The starting design is a nanobody directed at a helix-turn-helix protein from Clostridia, possibly one domain of a larger protein.

Target sequence: MERPRFDIVASGERMREIRRQRNISVKQVMEYMGFESTQAVYKWEAGKCYPQADNLVALAILYNVSPMELLVEEDRVSSSSCLWGNLFAA

Starting nanobody: DVQLVESGGGLVQPGGSLRLSCAASGDLSGILEMGWYRQAPGKQRELVATIQDEGDTLYADSVKGRFTISRDNAKNTVYLQMNSLRPEDTAVYYCNAFKLGYSGELVDYWGQGTLVTVSS

Predicted complex (target, then binder):
Amino acid sequence: MERPRFDIVASGERMREIRRQRNISVKQVMEYMGFESTQAVYKWEAGKCYPQADNLVALAILYNVSPMELLVEEDRVSSSSCLWGNLFAA
Amino acid sequence: DVQLVESGGGLVQPGGSLRLSCAASGDLSGILEMGWYRQAPGKQRELVATIQDEGDTLYADSVKGRFTISRDNAKNTVYLQMNSLRPEDTAVYYCNAFKLGYSGELVDYWGQGTLVTVSS
């Protein structure tokens, strides 16, 4: 069995999608987490970093999903995304 | 990429009011939030108020009930209405924009600052 690889950008988009489906604002997530600003939530959703493990679990609880639902596995069939496989096709 | 121009700072007596303006220009797509920070001499820059692209507003506890952030999308301008001003509100106020670029980078843009002095 291969170790799964996760797509950080797709996972961030998934987090944002679930949040919006629940009608939860970025401010509400910030307040729930006890953060002083919204920037960490935006960084997660933009795929700049993952939530640390405790934050990932807290987020899953807030959204009423499994933590695994907040992450998206990397597509193992190589899709030539315009950024990776199509740099020169721009 | 984004240029921010503040105006509206000045000298005011305690209990007075000022309205700060921040006009944004350039490539404004991808702005996630805009807001105001302030820095008093010898202190760290601190958040005053932000407005998010989804419409929510956030205020520092020290300014709640006295300051109101708003935007005019037709003019690409964010405002800070400051009422019931106190000497401790004296600072340079900076406009900030937090933007997601088309390549996925997160970038802060800052204005040059506008001085607010509340003199007792």

Residues are numbered sequentially along each chain, not by an antibody scheme. All structures are computed, and every statement about binding rests on a prediction rather than a measurement.

All three binding loops reach the target. In CDR1, Leu32 rests on the target's Tyr42 and hydrogen-bonds to it through the backbone, while Glu33 bonds to target Thr38. In CDR2, Gln52 lies against the same threonine, Glu54 forms salt bridges with the target's Arg19 and Arg20, and residues 56 to 58 meet target Ser25, Lys27 and Met30. In CDR3, Phe98 covers the target's Gln39 and Tyr42, Gly104 makes a backbone hydrogen bond to its Lys48, and Leu106 nestles against its Lys43, Ala46 and Lys48. This design is the first running best.

## Design 1: Positions 52 and 98

Gln52Asn with Phe98Ile ranks worse than the starting design. The pair shortens the CDR2 side chain lying on target Thr38 and removes the CDR3 ring covering target Gln39 and Tyr42. No reliable pose emerges, and either replacement could be responsible.

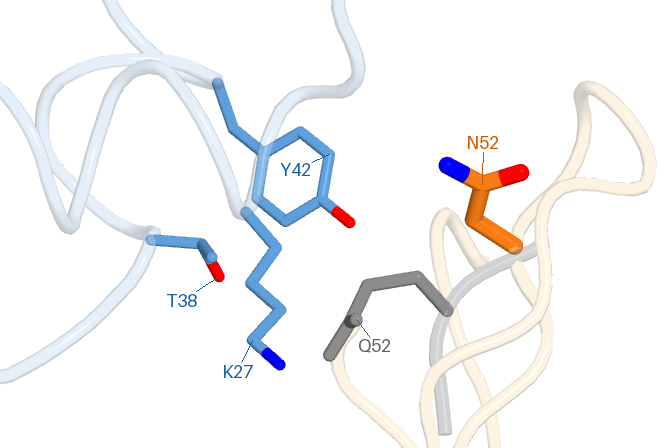
Gln52Asn beside target Lys27, Thr38 and Tyr42, with the old side chain gray, the new one orange and the target's residues blue. Throughout, dashed lines are the polar contacts of just the one model drawn; a bond that most other predictions lack is treated as absent in the text.

## Design 2: Positions 98 and 106

Together, Phe98Leu and Leu106Asp are predicted to diminish binding. Leucine offers target Tyr42 less surface than phenylalanine does, and aspartate puts a charge where Leu106 packed against target Lys43, Ala46 and Lys48. The nearby lysines may not compensate for lost nonpolar packing, although the placement is too uncertain to tell.

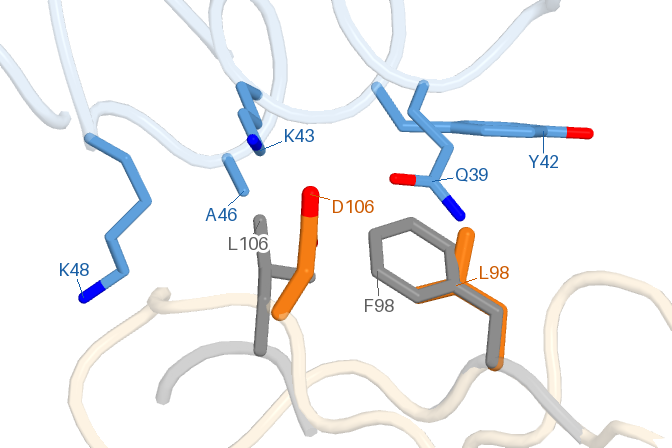
Leu106Asp and Phe98Leu, laid onto the earlier pose, with target Gln39, Tyr42, Lys43, Ala46 and Lys48.

## Design 3: Position 54

Glu54Arg ranks far worse. The glutamate in CDR2 paired with the target's Arg19 and Arg20, whereas arginine brings another positive charge to that patch. The model finds no dependable pose, but losing attraction and adding repulsion is a likely explanation.

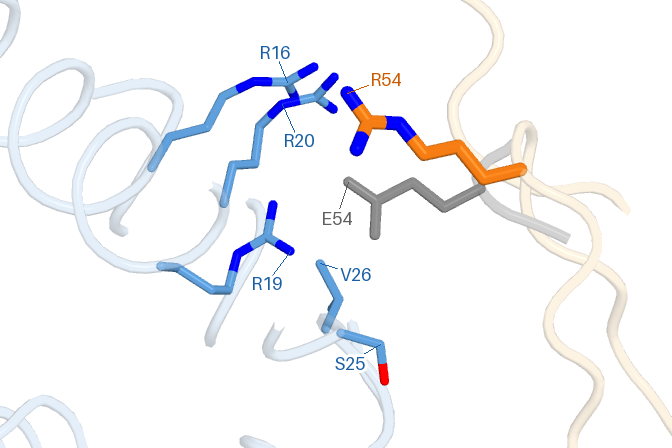
Glu54Arg, laid onto the earlier pose, with target Arg16, Arg19 and Arg20.

## Design 4: Position 105

Predicted binding diminishes with Glu105Thr. This CDR3 glutamate only grazes the target's Lys48, and the variant has no settled pose to inspect. Because opposite charges attract without close contact, the acid may contribute something that neutral threonine cannot.

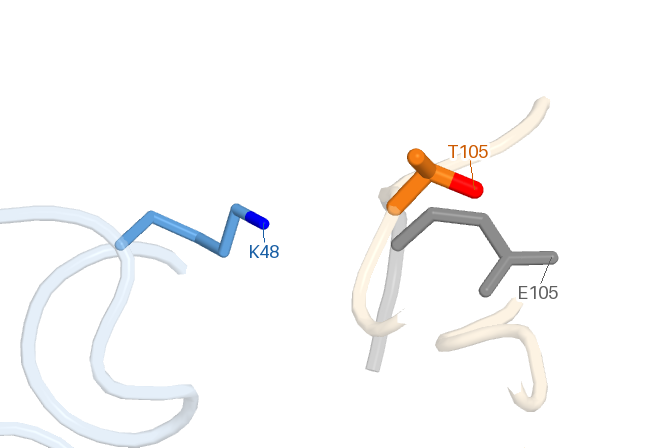
Glu105Thr near target Lys48.

## Design 5: Positions 52, 56 and 98

The combination of Gln52Trp, Asp56Thr and Phe98Tyr ranks far worse. It puts a bulky ring where glutamine met target Thr38, removes the acid that bonded to target Ser25 beside Lys27, and adds a hydroxyl to the ring on target Tyr42. With the pose unresolved, these effects cannot be separated.

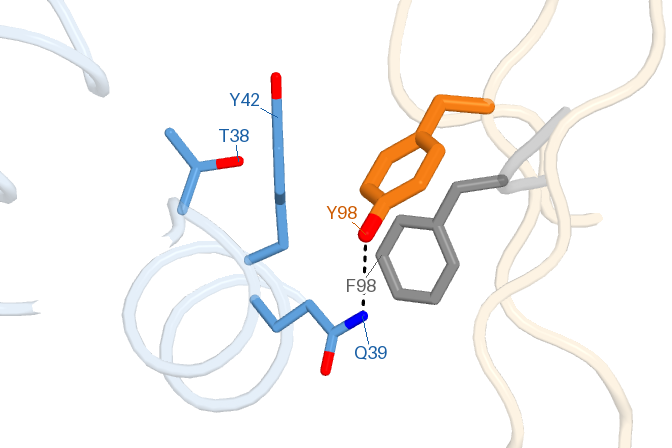
Phe98Tyr with target Thr38, Gln39 and Tyr42.

## Design 6: Position 32

Leu32Thr is predicted to diminish binding. The CDR1 leucine lay against the target's Tyr42, and threonine, being shorter and more polar, probably covers that ring less well. Its actual contacts are unclear because the complex cannot be modelled with confidence.

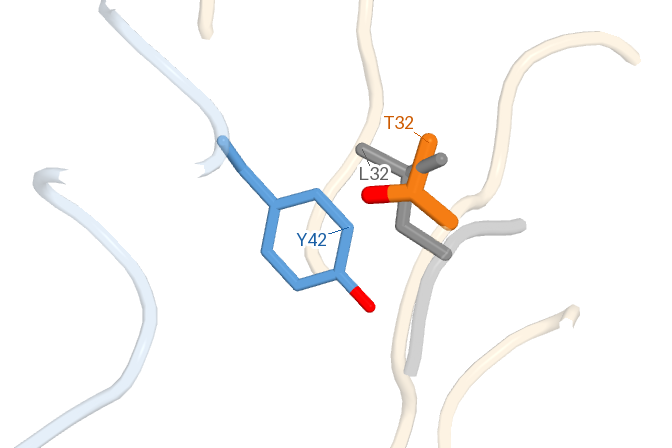
Leu32Thr beside target Tyr42.

## Design 7: Positions 100 and 105

With Leu100Ser and Glu105Gly, the nanobody ranks worse. The original CDR3 side chains only brush the target's Ala46 and Lys48, respectively, and the variant lacks a trustworthy pose. As in design 4, position 105 loses its charge, although added loop flexibility or the missing leucine could also matter.

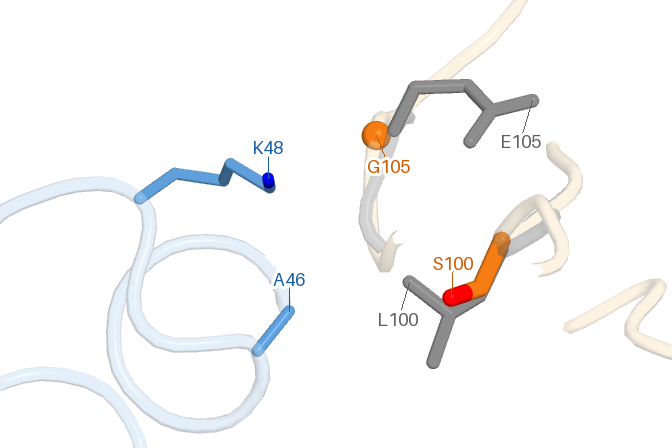
Leu100Ser and Glu105Gly, laid onto the earlier pose, with target Ala46 and Lys48.

## Design 8: Positions 52, 58 and 102

Gln52Asn, Leu58Ile and Tyr102Arg together are predicted to boost binding, and this design becomes the running best. Asn52 hydrogen-bonds to the target's Tyr42, where glutamine had rested on Thr38. Ile58 keeps the contact with target Met30 and adds Lys27, whose long hydrocarbon stem suits a nonpolar neighbour. Neither residue at 102 touches the target consistently.

Elsewhere, Glu54 gains a hydrogen bond to the backbone of target Val26, while Leu32 loses its backbone bond to target Tyr42. No single replacement can take the credit, but Gln52Asn, also present in design 1, is evidently acceptable in this company.

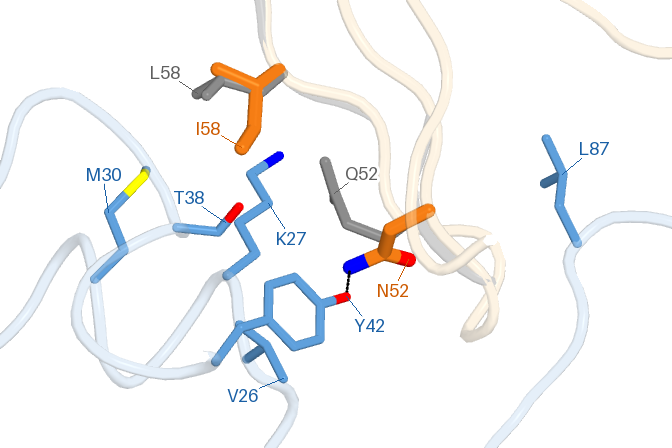
Gln52Asn and Leu58Ile, with the old binder laid onto the new pose, near target Lys27, Met30, Thr38 and Tyr42.

## Design 9: Position 98

On its own, Phe98Ile ranks worse than the new running best. Isoleucine still touches target Tyr42 but no longer reaches Gln39, and the pose shifts. Glu33 picks up contacts with target Tyr42, and Leu100 with target Ala46, but Glu54, Asp56 and Gly104 lose hydrogen bonds. The broad phenyl ring appears to help seat the whole nanobody.

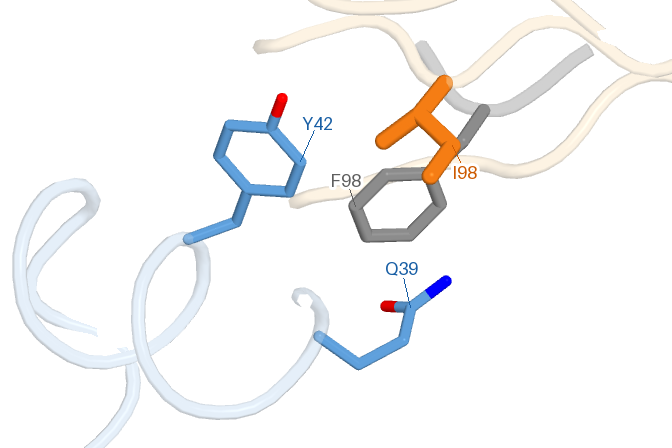
Phe98Ile with target Gln39 and Tyr42.

## Design 10: Positions 32 and 58

Leu32Ile paired with the reversion Ile58Leu is predicted to diminish binding. Residue 32 keeps the target's Tyr42 but loses Trp84, and residue 58 keeps its Met30 but loses Lys27. Although Glu33 gains contacts with target Tyr42, Glu54 and Asp56 lose hydrogen bonds and Phe98 leaves target Gln39. Both swaps preserve size, suggesting that branching matters at one or both sites.

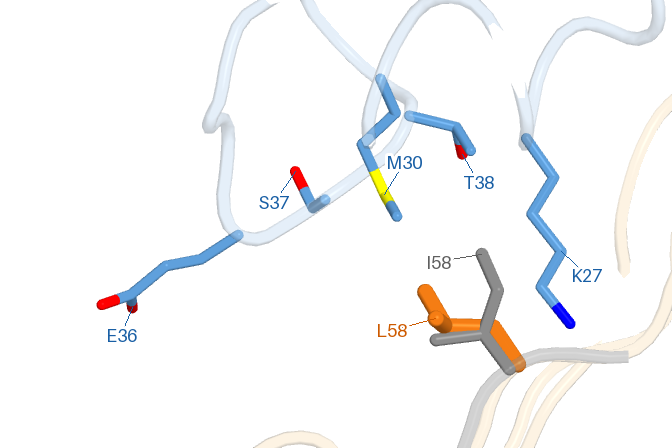
Ile58Leu with target Lys27, Met30 and Thr38.

## Design 11: Positions 30 and 105

Gly30Thr with Glu105Asp ranks better, and both are carried forward. The shorter acid at 105 forms a salt bridge with the target's Lys48, which glutamate had only grazed. In CDR1, Thr30 skims target Gly85 and Asn86 much as glycine did, while Ile31 gains packing on target Phe88 and Asp53 on target Asn86. The salt bridge is a plausible cause, though closer contact with the target's C-terminal tail may contribute.

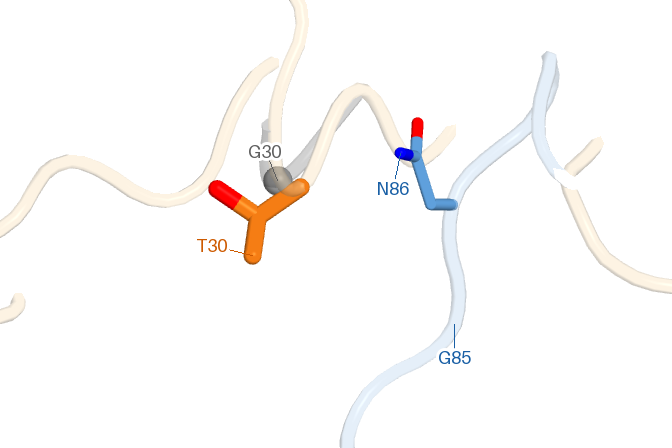
Gly30Thr near target Gly85 and Asn86.

## Design 12: Positions 31, 58 and 98

Ile31Ala, Ile58Val and Phe98Leu are jointly predicted to diminish binding sharply. Each trims a nonpolar side chain: Ile31 lay on the target's Leu87 and Phe88, Ile58 on its Lys27 and Met30, and Phe98 on its Gln39 and Tyr42. No convincing pose remains, perhaps because several patches lose packing at once.

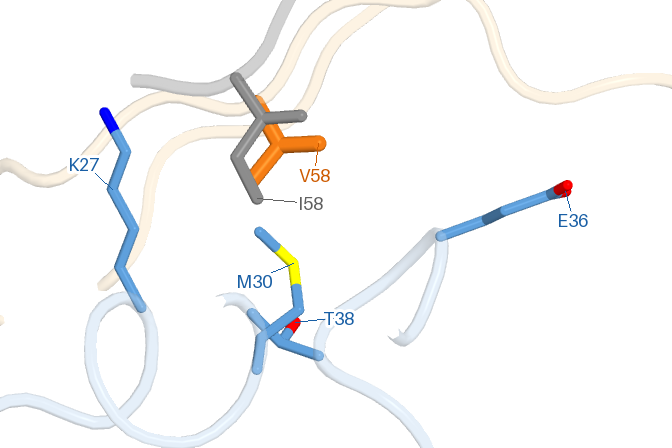
Ile58Val with target Lys27, Met30 and Thr38.

## Design 13: Position 101

Gly101Leu boosts predicted binding and joins the running best. Neither residue makes lasting contact with the target, but Asp108, further along CDR3, gains a hydrogen bond to target Gln39. The effect is presumably indirect, perhaps because leucine restricts a loop that glycine left flexible.

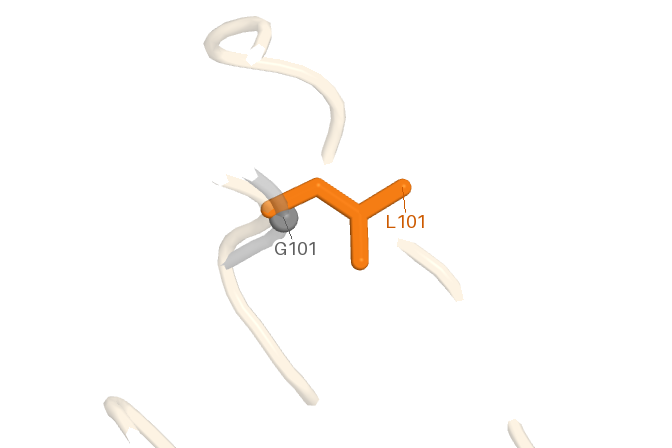
Gly101Leu, with no target residue close enough to be drawn.

## Design 14: Position 98

In this background, Phe98Ile ranks far worse. Isoleucine again keeps target Tyr42 and loses Gln39. Asn52 and Asp53 lose their hydrogen bonds to that tyrosine as Glu33 gains one, and Glu54 trades packing on target Ser25 for a salt bridge with Arg20. As in design 9, the phenyl ring seems to support contacts well beyond its own.

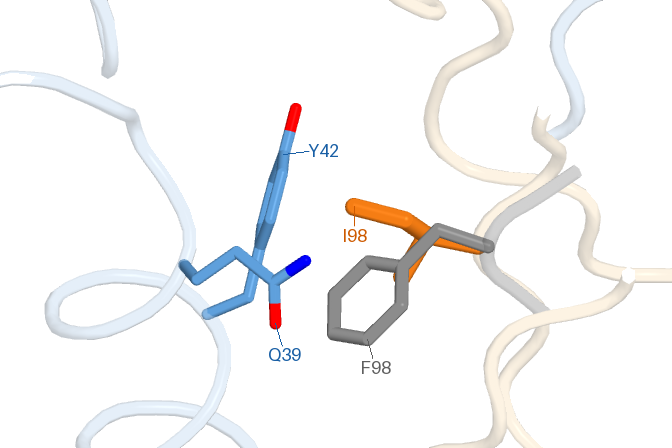
Phe98Ile beside target Gln39 and Tyr42.

## Design 15: Positions 28, 29 and 105

Introducing Leu28Arg, Ser29Arg and Asp105Arg greatly diminishes predicted binding. In CDR1, Leu28 made a backbone hydrogen bond to target Asn86, which Ser29 touched only lightly. At 105, a positive charge replaces the salt-bridge partner of target Lys48. Repulsion there is a reasonable suspect, but the pose is uncertain and the other arginines may share responsibility.

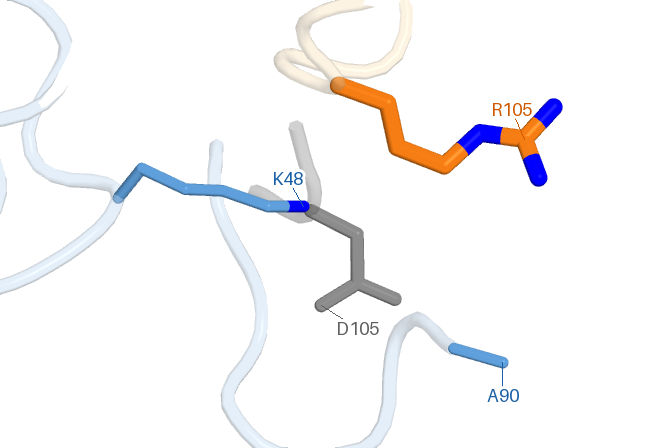
Asp105Arg with target Lys48 and Ala90.

## Design 16: Position 51

Ile51Asp ranks better and becomes the running best. The isoleucine in CDR2 packed against the target's Leu87, whereas aspartate scarcely reaches it. Exchanging nonpolar packing for a charge would usually be costly, and the contacts do not explain this gain.

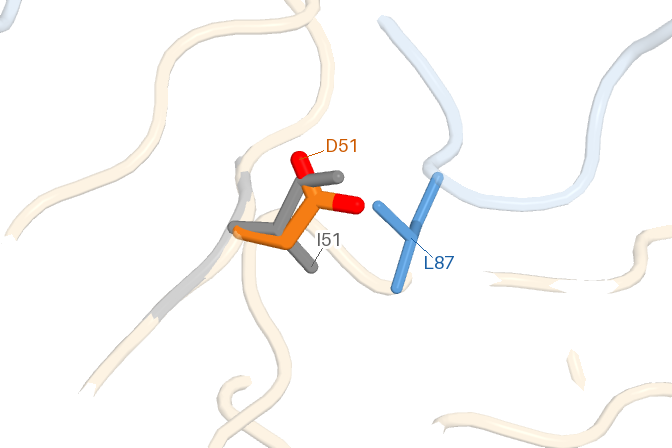
Ile51Asp near target Leu87.

## Design 17: Positions 31, 34 and 54

The design carrying Ile31Met, Met34Leu and Glu54Tyr ranks far worse and has no well-defined pose. The first two replacements reshape the CDR1 surface holding target Leu87 and Phe88. The third removes the acid that paired with target Arg19 and bonded to the backbone of Val26. This agrees with design 3, without isolating position 54.

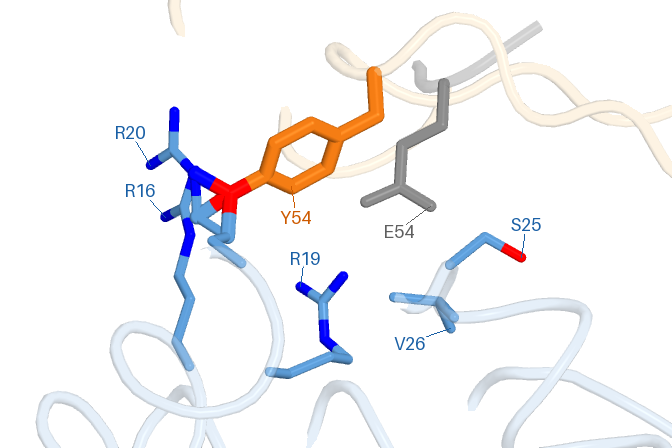
Glu54Tyr with target Arg19, Arg20, Ser25 and Val26.

## Design 18: Position 104

Gly104Arg leaves predicted binding about the same, so it is not kept. Glycine's backbone bond to target Lys48 gives way to a salt bridge with target Glu13 and a hydrogen bond to the backbone of target Ala46. The gains may simply offset the loss and the cost of ordering a long side chain.

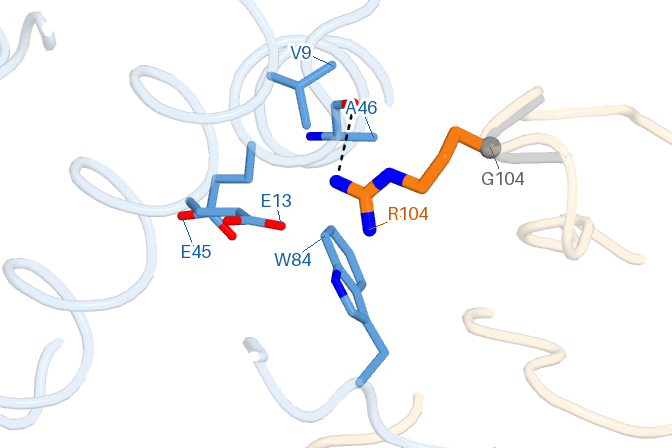
Gly104Arg with target Glu13, Glu45 and Ala46.

## Design 19: Positions 51, 57 and 104

Asp51Asn, Thr57Ile and Gly104Ile together rank worse. Residue 51 still only skims target Leu87, and residue 57 keeps its backbone bond to target Lys27. Ile104 packs on target Gly47 and Lys48 in place of glycine's hydrogen bond, while Asp105 and Leu106 both lose hold of that lysine. Asp53 and Asp56 gain bonds to the target's backbone, and Glu54 slips off target Ser25. Disruption around Lys48 may explain the decline, though no replacement is isolated.

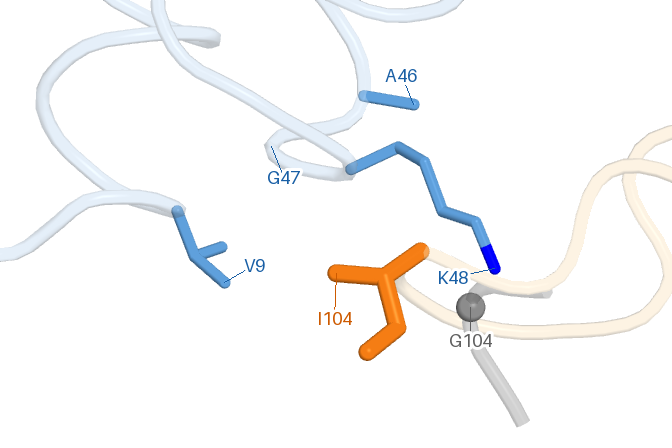
Gly104Ile with target Ala46, Gly47 and Lys48.

## What the target wants

The overall best is design 16, which ranks far better than the start and has a confidently predicted interface. It carries Gly30Thr, Ile51Asp, Gln52Asn, Leu58Ile, Gly101Leu, Tyr102Arg and Glu105Asp.

Final nanobody: DVQLVESGGGLVQPGGSLRLSCAASGDLSTILEMGWYRQAPGKQRELVATDNDEGDTIYADSVKGRFTISRDNAKNTVYLQMNSLRPEDTAVYYCNAFKLLRSGDLVDYWGQGTLVTVSS

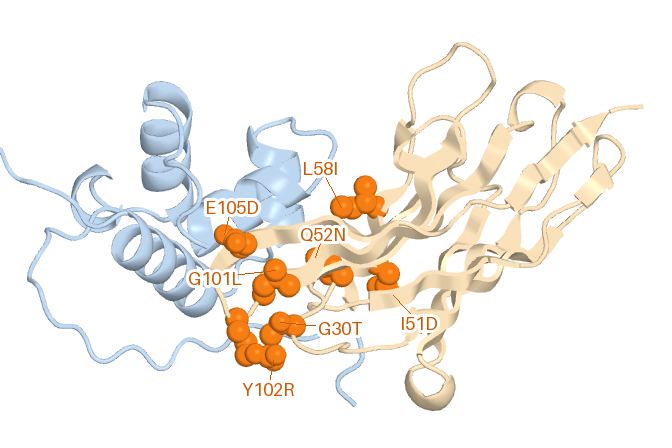
The final complex, with the target pale blue, the binder pale orange and the side chains that differ from the start as orange spheres.

The predictions favor nonpolar cover around the target's Tyr42, supplied by Phe98, Leu32 and Leu106, with short polar side chains at 52 and 53 bonding to the tyrosine. On either side, they favor acids facing the target's positive charges: Glu54 at Arg19 and Asp105 at Lys48. Ile58 suits the target's Lys27 and Met30. In the final model, Ile31, Met34 and framework residues also enclose Leu87 and Phe88 of the target's tail, although neither CDR1 position is tested alone. Leucine at 101 and aspartate at 51 are favored despite little or no direct contact.

The predictions argue against replacing the ring at 98 with an aliphatic side chain, shrinking the other nonpolar contacts, removing or reversing the charges at 54 and 105, and disturbing the CDR3 contacts around the target's Lys48.